The target is a bacterial DUF4256 domain-containing protein: MEKHVDNLISKDELLKILEDRFNQNISRHPNIKWVEIVPLLENNPERITSLSYLEASNGEPDVTVINGQLVYVDFSKESPKGRRSLCYDKDARVNRKKFPPASSVCEVCDQWQVELLTENDYHVLQEIQAVDLKTSSWLFTPDNIRQLGGAIFGDRRYDTTFIYHNGADSYYASRGFRAKLILK

The starting design is a 66-residue minibinder: MTLKEIFKGKKILDVEIETLPYGYGHIEVWLEDEINVSIPYGYEDEEEPAIVYYDKNKEESEIIKN

A model of the two together, with the target as the first chain:
């Protein structure tokens, strides 16, 4: 994960990519104009850095509204390929005896200053655009499940969104995660 | 990259099975050289399930078709 940062695109190139994506996908944000988004990004270099990580890892972030909040969220058709093969969090990673992954979902989210999608966020995303048709994405796991050693993830099969569970220490090449960045 | 190119000549270090509802899931194979591969099974809908590999050293992932 850390080596991806060495090849981050410039702010100007990122903003061009994000603007083009915004304009090509108006149904994701029908009541929002790009001119409203620009100052929220240009005046906040931490957001630019976060979005650079999401873009560099193939998340294809774009703007929408989830639960009344304006957000960037990963709209890639499949779980972002730069973020697969991770277990859930640091404790799960450091306690593995064999084949530890290079990082974990929660560690990456903390490092990039982005938030993991909740189950509700994921359902909203899946209503906007069908995602995870071949891969799956870890989701924010409530403390009561995590304290028992588990974590949750989702995908879309039979044109239906499914939520599943596995051990927080598990990881698969076909499982990544999606993030959101709250703008307001 | 093809499934044969990924597996040919590589030692299998471990195998794990994930079973999901409705009779499908994944076989996970850990190969030498820090590679792991997810192989789906039991899929019957219109979506084509895909084999996915991950190379930890290169931090690269691809969806593969045979």
């Amino acid at each position: 994960m850390e080596k991806h940062v060495d090849n981050l695109i410039s702010k100007d190139e990122l903003l061009k990519i994000l603007e083009d994506r915004f304009n090509q996908n108006i149904s994701r944000h029908p009541n929002i104009k790009w001119v409203e988004i620009v100052p929220l990004l240009e005046n906040n270099p931490e957001r630019i850095t976060s979005l650079s990580y999401l873009e560099a890892s193939n998340g294809e972030p774009d703007v929408t509204v989830i639960n009344g909040q304006l957000v960037y969220v990963d709209f890639s058709k499949e779980s972002p390929k730069g973020r697969r093969s991770l277990c859930y969090d640091k404790d799960a990673r450091v306690n593995r005896k064999k084949f530890p992954p290079a990082s974990s979902v929660c560690e990456v989210c903390d490092q990039w200053q982005v938030e993991l999608l909740t189950e509700n966020d994921y359902h909203v995303l899946q209503e906007i655009q069908a995602v995870d048709l071949k891969t799956s994405s870890w989701l924010f796991t409530p403390d009561n499940i995590r304290q028992l050693g588990g974590a949750i993830f989702g995908d879309r099969r039979y044109d239906t969104t499914f939520i599943y569970h596995n051990g927080a220490d598990s990881y698969y090449a076909s499982r990544g995660f999606r993030a959101k960045l709250i703008l307001k | 990259m093809t499934l044969k190119e990924i597996f040919k000549g590589k030692k299998i270090l471990d195998v794990e099975i994930e079973t999901l509802p409705y009779g499908y899931g994944h076989i996970e194979v850990w190969l030498e050289d820090e590679i792991n591969v997810s192989i789906p099974y039991g899929y019957e809908d219109e979506e084509e399930p895909a084999i996915v590999y991950y190379d930890k050293n290169k931090e690269e992932s691809e969806i593969i078709k045979n």

The site consists mostly of loops, with some strand and helix. It offers aromatic rings (target Phe99, Tyr171 and Tyr172), small residues with accessible backbone (Ala173 and Ser174), and positive charges (Arg84, Lys134, Arg157 and Arg175). All structures and binding outcomes here are computed; none is measured. Each mutant is made from, and compared with, the best design so far, called the incumbent. Substitutions are always in the binder.

Problem: Is L13M with E16S good or bad for predicted binding?

Solution: Very bad. In the binder's first strand, Leu13 rests against target Phe99, while Glu16 only grazes target Tyr172. The mutant cannot be placed reliably, and the blame could lie with either substitution. The starting design stays.

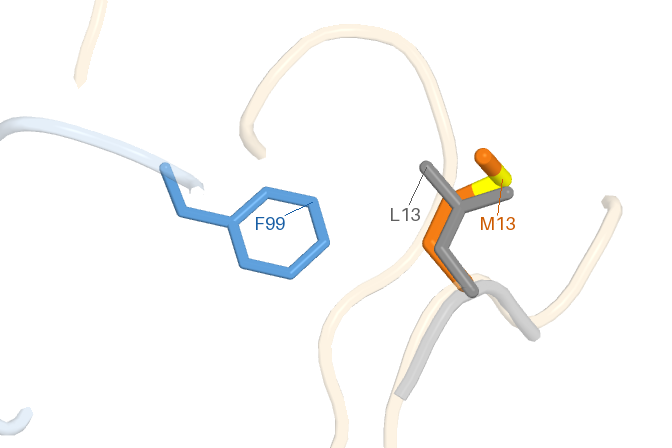
L13M overlaid on the incumbent's pose near target Phe99, with the old side chain gray, the new one orange and target residues blue. Each close-up shows one of several predicted models, with close polar atoms joined by dashes; a bond that most other predictions lack is treated as absent in the text.

Problem: In your opinion, does E18P push predicted affinity up or down?

Solution: Down, sharply. Binder Glu18 hydrogen-bonds to target Asn166, lies against Tyr172 and forms a salt bridge with Arg175. With proline, no credible pose emerges. Proline lacks both the carboxylate and a backbone NH, so it probably forfeits the polar contacts and disturbs the strand.

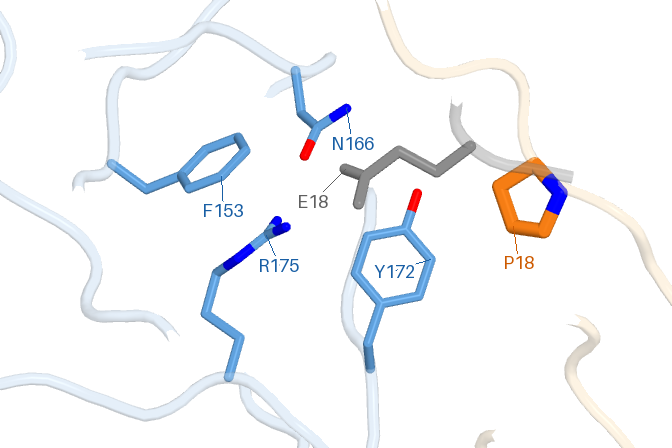
E18P with target Phe153, Asn166, Tyr172 and Arg175.

Problem: Does I63V compromise predicted binding relative to the incumbent?

Solution: Yes, it does. Ile63, in the binder's fifth strand, touches target Glu78. Valine, one carbon smaller, makes no lasting contact, suggesting that reach matters here. A new hydrogen bond from binder Tyr24 to target Arg157 does not compensate.

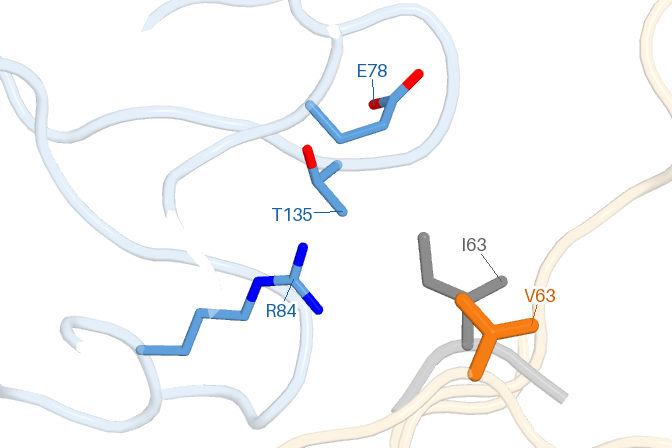
I63V with target Glu78, Arg84 and Thr135.

Problem: With E48S and V52W, is predicted binding increased, decreased or unchanged?

Solution: Greatly decreased. Binder loop residue Glu48 has no stable partner on the target, whereas Val52, in the fourth strand, sits against target Ala173 and Ser174. The mutant has no dependable pose. Tryptophan may be too bulky there, although it is not tested alone.

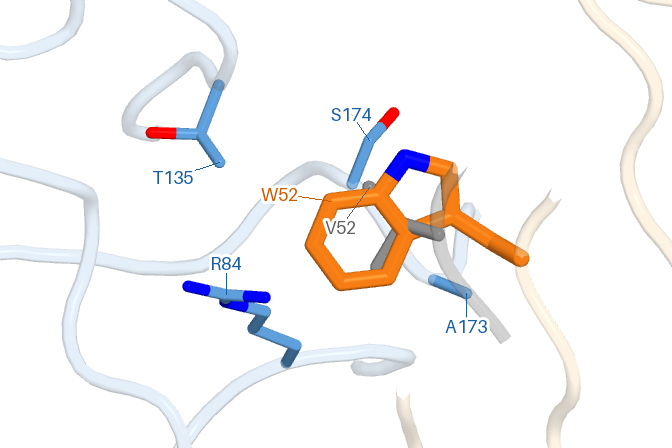
V52W with target Arg84, Thr135, Ala173 and Ser174.

Problem: Can you tell whether I17M with A50Y compromises predicted binding?

Solution: It doesn't; predicted binding strengthens, and this mutant becomes the incumbent. Binder Ile17 barely reaches target Tyr172, and methionine makes no persistent contact. In a binder loop, Tyr50 keeps alanine's packing against target Lys134 and adds hydrogen bonds to that residue's backbone and to Arg157. Binder Asp45 now meets target Arg157, and binder Glu46 forms a salt bridge with target Lys134. Tyrosine's reach and hydroxyl plausibly suit this polar patch, but the gain belongs to the pair.

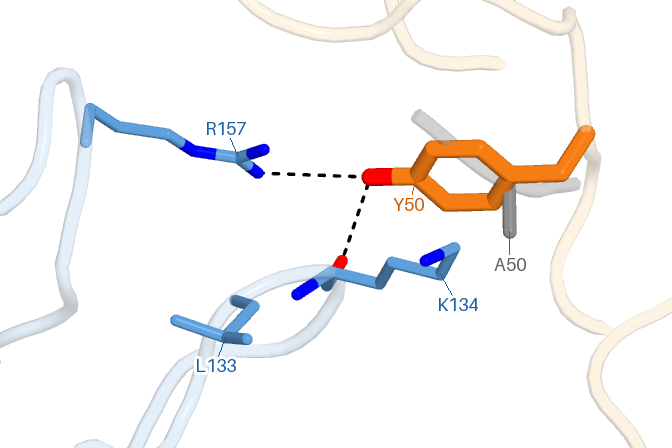
A50Y with target Leu133, Lys134 and Arg157.

Problem: Good or bad for modelled binding: E18D with W30F?

Solution: Bad. Binder Asp18 still contacts target Asn166 and Tyr172 but loses the salt bridge to Arg175. In the binder's second strand, Phe30 packs against target Phe99 and Tyr171, as the larger tryptophan does. Binder Glu16 gains a salt bridge to target Arg96. Either reduction in size could account for the decline.

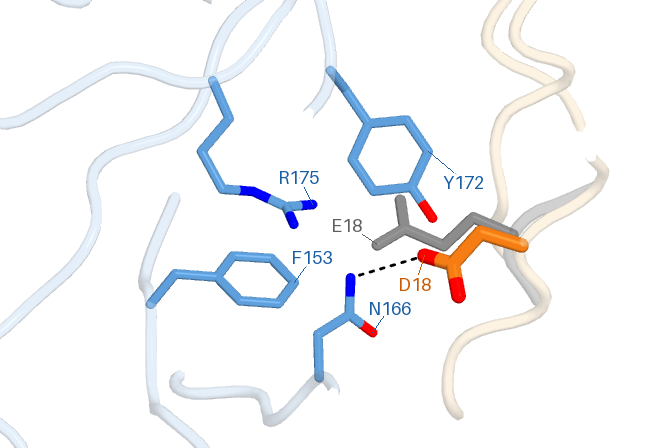
E18D with target Phe153, Asn166, Tyr172 and Arg175.

Problem: Would you expect E44D with S61R to move modelled affinity up or down?

Solution: Far down. Binder loop residue Glu44 only brushes target Tyr158, while Ser61, in the fifth strand, touches target Lys81 and hydrogen-bonds to Arg84. No trustworthy pose remains. Arginine beside those positive residues could bring crowding and repulsion, though the substitutions' effects cannot be separated.

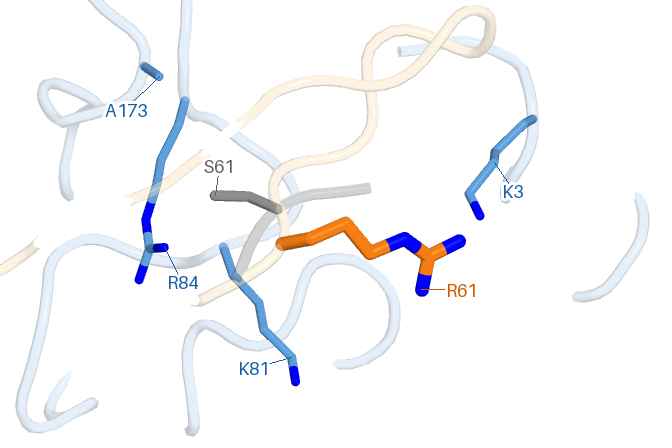
S61R overlaid on the incumbent's pose, with target Lys3, Lys81, Arg84 and Ala173.

Problem: Relative to the incumbent, does E28Q with W30L compromise modelled binding?

Solution: Yes, severely. In the binder's second strand, Glu28 lies against target Tyr172 and hydrogen-bonds to the backbone of Ala173, while binder Trp30 meets target Phe99 and Tyr171. The mutant's placement is uncertain. Losing the charge, the broad aromatic face or both may be responsible.

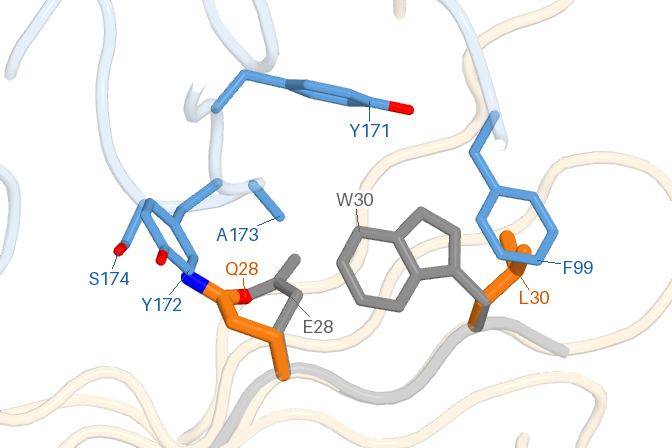
E28Q and W30L overlaid on the incumbent's pose, with target Phe99 and Tyr171 through Ser174.

Problem: How would you classify predicted binding after D45E and E59Y: increased, decreased or unchanged?

Solution: Essentially unchanged, so the incumbent stays. Binder loop residue Asp45 touches target Arg157 and Tyr158 and hydrogen-bonds to the latter's backbone; glutamate loses these contacts, but binder Glu44 takes over at Tyr158. In the binder's fifth strand, Tyr59 trades glutamate's hold on target Met1 for packing against His4 and Ala102. These and other shifts may roughly cancel.

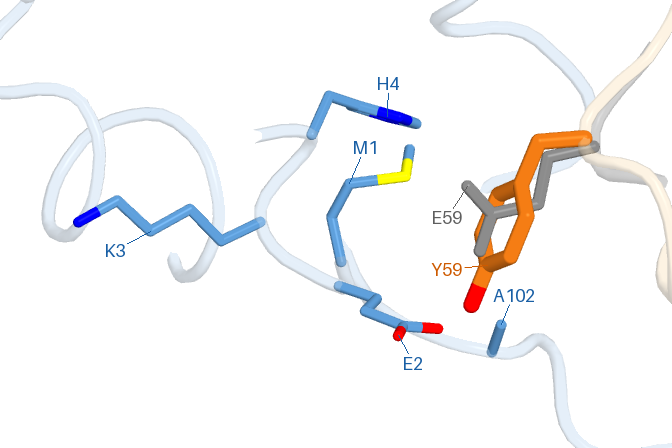
E59Y with target Met1 through His4 and Ala102.

Problem: Do L13I and N36A compromise predicted binding?

Solution: Yes, badly. Binder Leu13 contacts target Phe99, and Asn36, in the binder's third strand, hydrogen-bonds to target Ser85. The mutant finds no convincing pose. Isoleucine branches differently from leucine, and alanine's side chain cannot hydrogen-bond; either difference could matter.

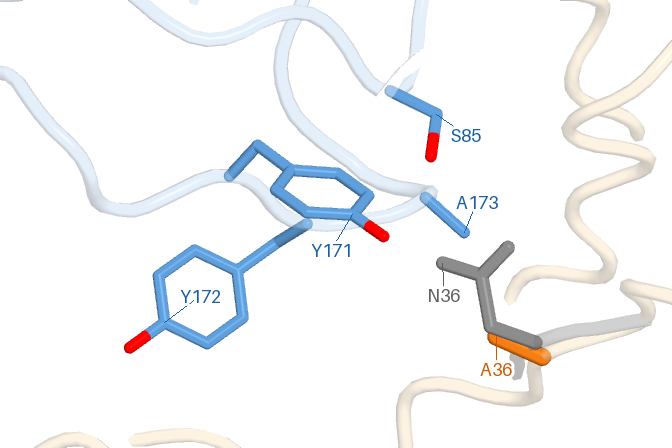
N36A overlaid on the incumbent's pose, with target Ser85, Tyr171, Tyr172 and Ala173.

Problem: Are W30V and D45Q together good or bad for predicted binding?

Solution: Very bad. Binder Trp30 normally meets target Phe99 and Tyr171, and binder Asp45 meets target Arg157 and Tyr158, but this mutant yields no reliable complex. Both mutants lacking a ring at position 30 fare very poorly, suggesting an aromatic preference, although each carries a second substitution.

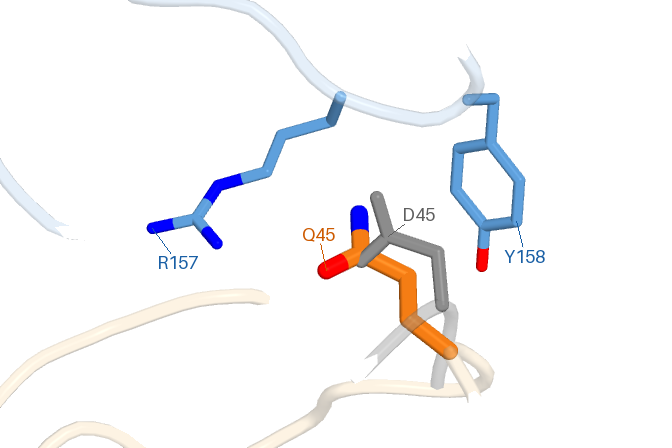
D45Q overlaid on the incumbent's pose, with target Arg157 and Tyr158.

Problem: Which way do you think S38N pushes predicted affinity?

Solution: Down, by a large margin. Ser38, in the binder's third strand, hydrogen-bonds to the backbone of target Ala173 and Ser174 and to the Ser174 side chain. Asparagine touches both residues and keeps the side-chain bond, but loses the backbone bonds. Binder Leu20 also parts from target Phe153, and binder Tyr24 from target Tyr164. The larger side chain probably spoils a close fit.

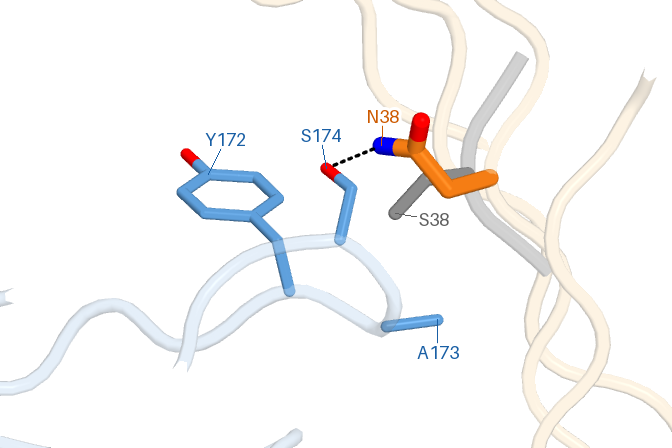
S38N with target Tyr172, Ala173 and Ser174.

Problem: Does Y43D with E59L compromise predicted binding relative to the incumbent?

Solution: No, it is a predicted improvement, and both substitutions carry forward. In a binder loop, Asp43 retains tyrosine's contact with target Arg157 and adds a salt bridge. Binder Leu59 gives up glutamate's hydrogen bond to the backbone of target Met1 but packs across Met1, Lys3 and His4. Charge pairing and broader packing may both help, outweighing lost hydrogen bonds that include binder Asn36 to target Ser85 and binder Tyr50 to target Arg157.

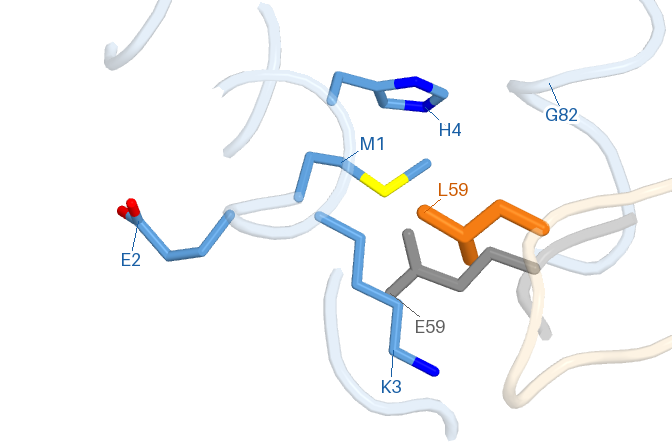
E59L with target Met1 through His4 and Gly82.

Problem: Does E18D alone leave modelled binding increased, decreased or unchanged?

Solution: Decreased. Binder Asp18 keeps glutamate's contacts with target Asn166, Tyr172 and Arg175, this time including the salt bridge, and binder Tyr22 gains contact with target Phe162. The contacts do not explain the decline, but this mutant isolates a preference for the longer acid.

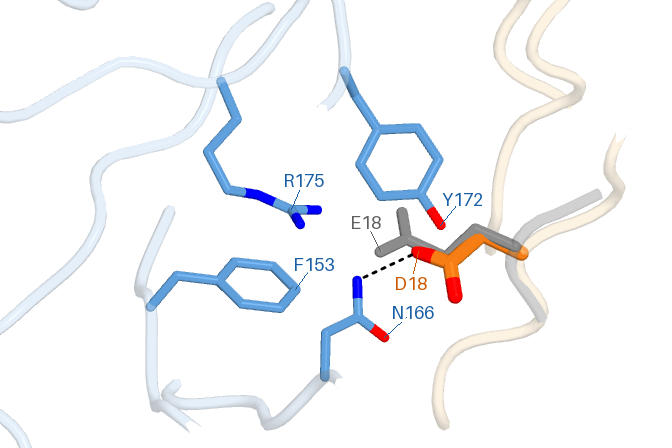
E18D with target Phe153, Asn166, Tyr172 and Arg175.

Problem: Would you say T19K compromises predicted binding?

Solution: It doesn't; predicted binding improves, and the substitution is kept. Neither threonine nor lysine at this first-strand position holds a contact with the target. Elsewhere, the backbone of binder Lys58 gains a hydrogen bond to target Lys3, and binder His26 leaves target Tyr172. The benefit may be indirect, as the contacts offer no clear cause.

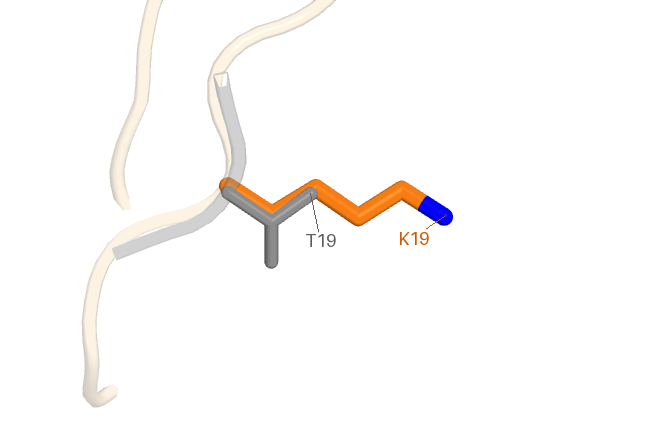
T19K, with no target residue near enough to draw.

The best design overall carries I17M, T19K, Y43D, A50Y and E59L. It has a confidently modelled interface and is predicted to bind far better than the starting design.

Its sequence is: MTLKEIFKGKKILDVEMEKLPYGYGHIEVWLEDEINVSIPYGDEDEEEPYIVYYDKNKLESEIIKN

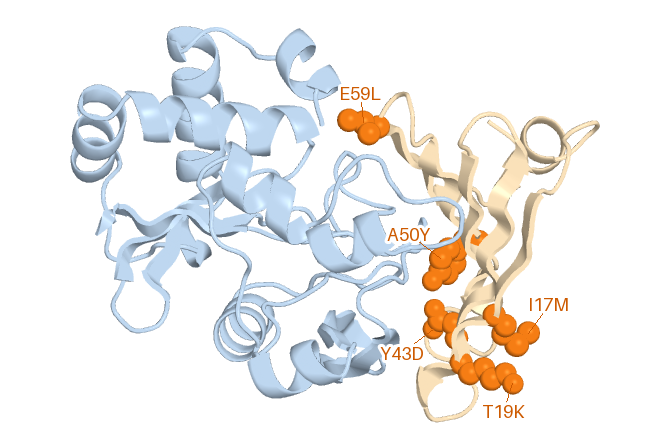
The final complex, with the target pale blue, the binder pale orange and the substituted side chains as orange spheres.

Against this target, the predictions favor a close fit along target Tyr171 through Arg175. The clearest binder preferences are a long acid, Glu18, reaching target Asn166 and Arg175, and a small hydroxyl, Ser38, against the target backbone. Isoleucine also outperforms valine at binder position 63. Paired substitutions suggest, less firmly, keeping binder Leu13 and aromatic Trp30 beside target Phe99, along with the binder's acidic Glu28, compact Val52 and small, polar Ser61.

Around that center, the favored designs set binder Tyr50 and acidic loop residues, including Asp43, against target Lys134 and Arg157, and hydrophobic Leu59 against the start of the target chain, though none of these gains is isolated. Binder Lys19 helps without a steady contact. The predictions argue against proline or aspartate at binder position 18 and asparagine at 38, and more tentatively against bulk at 52, arginine at 61 and losing the ring at 30.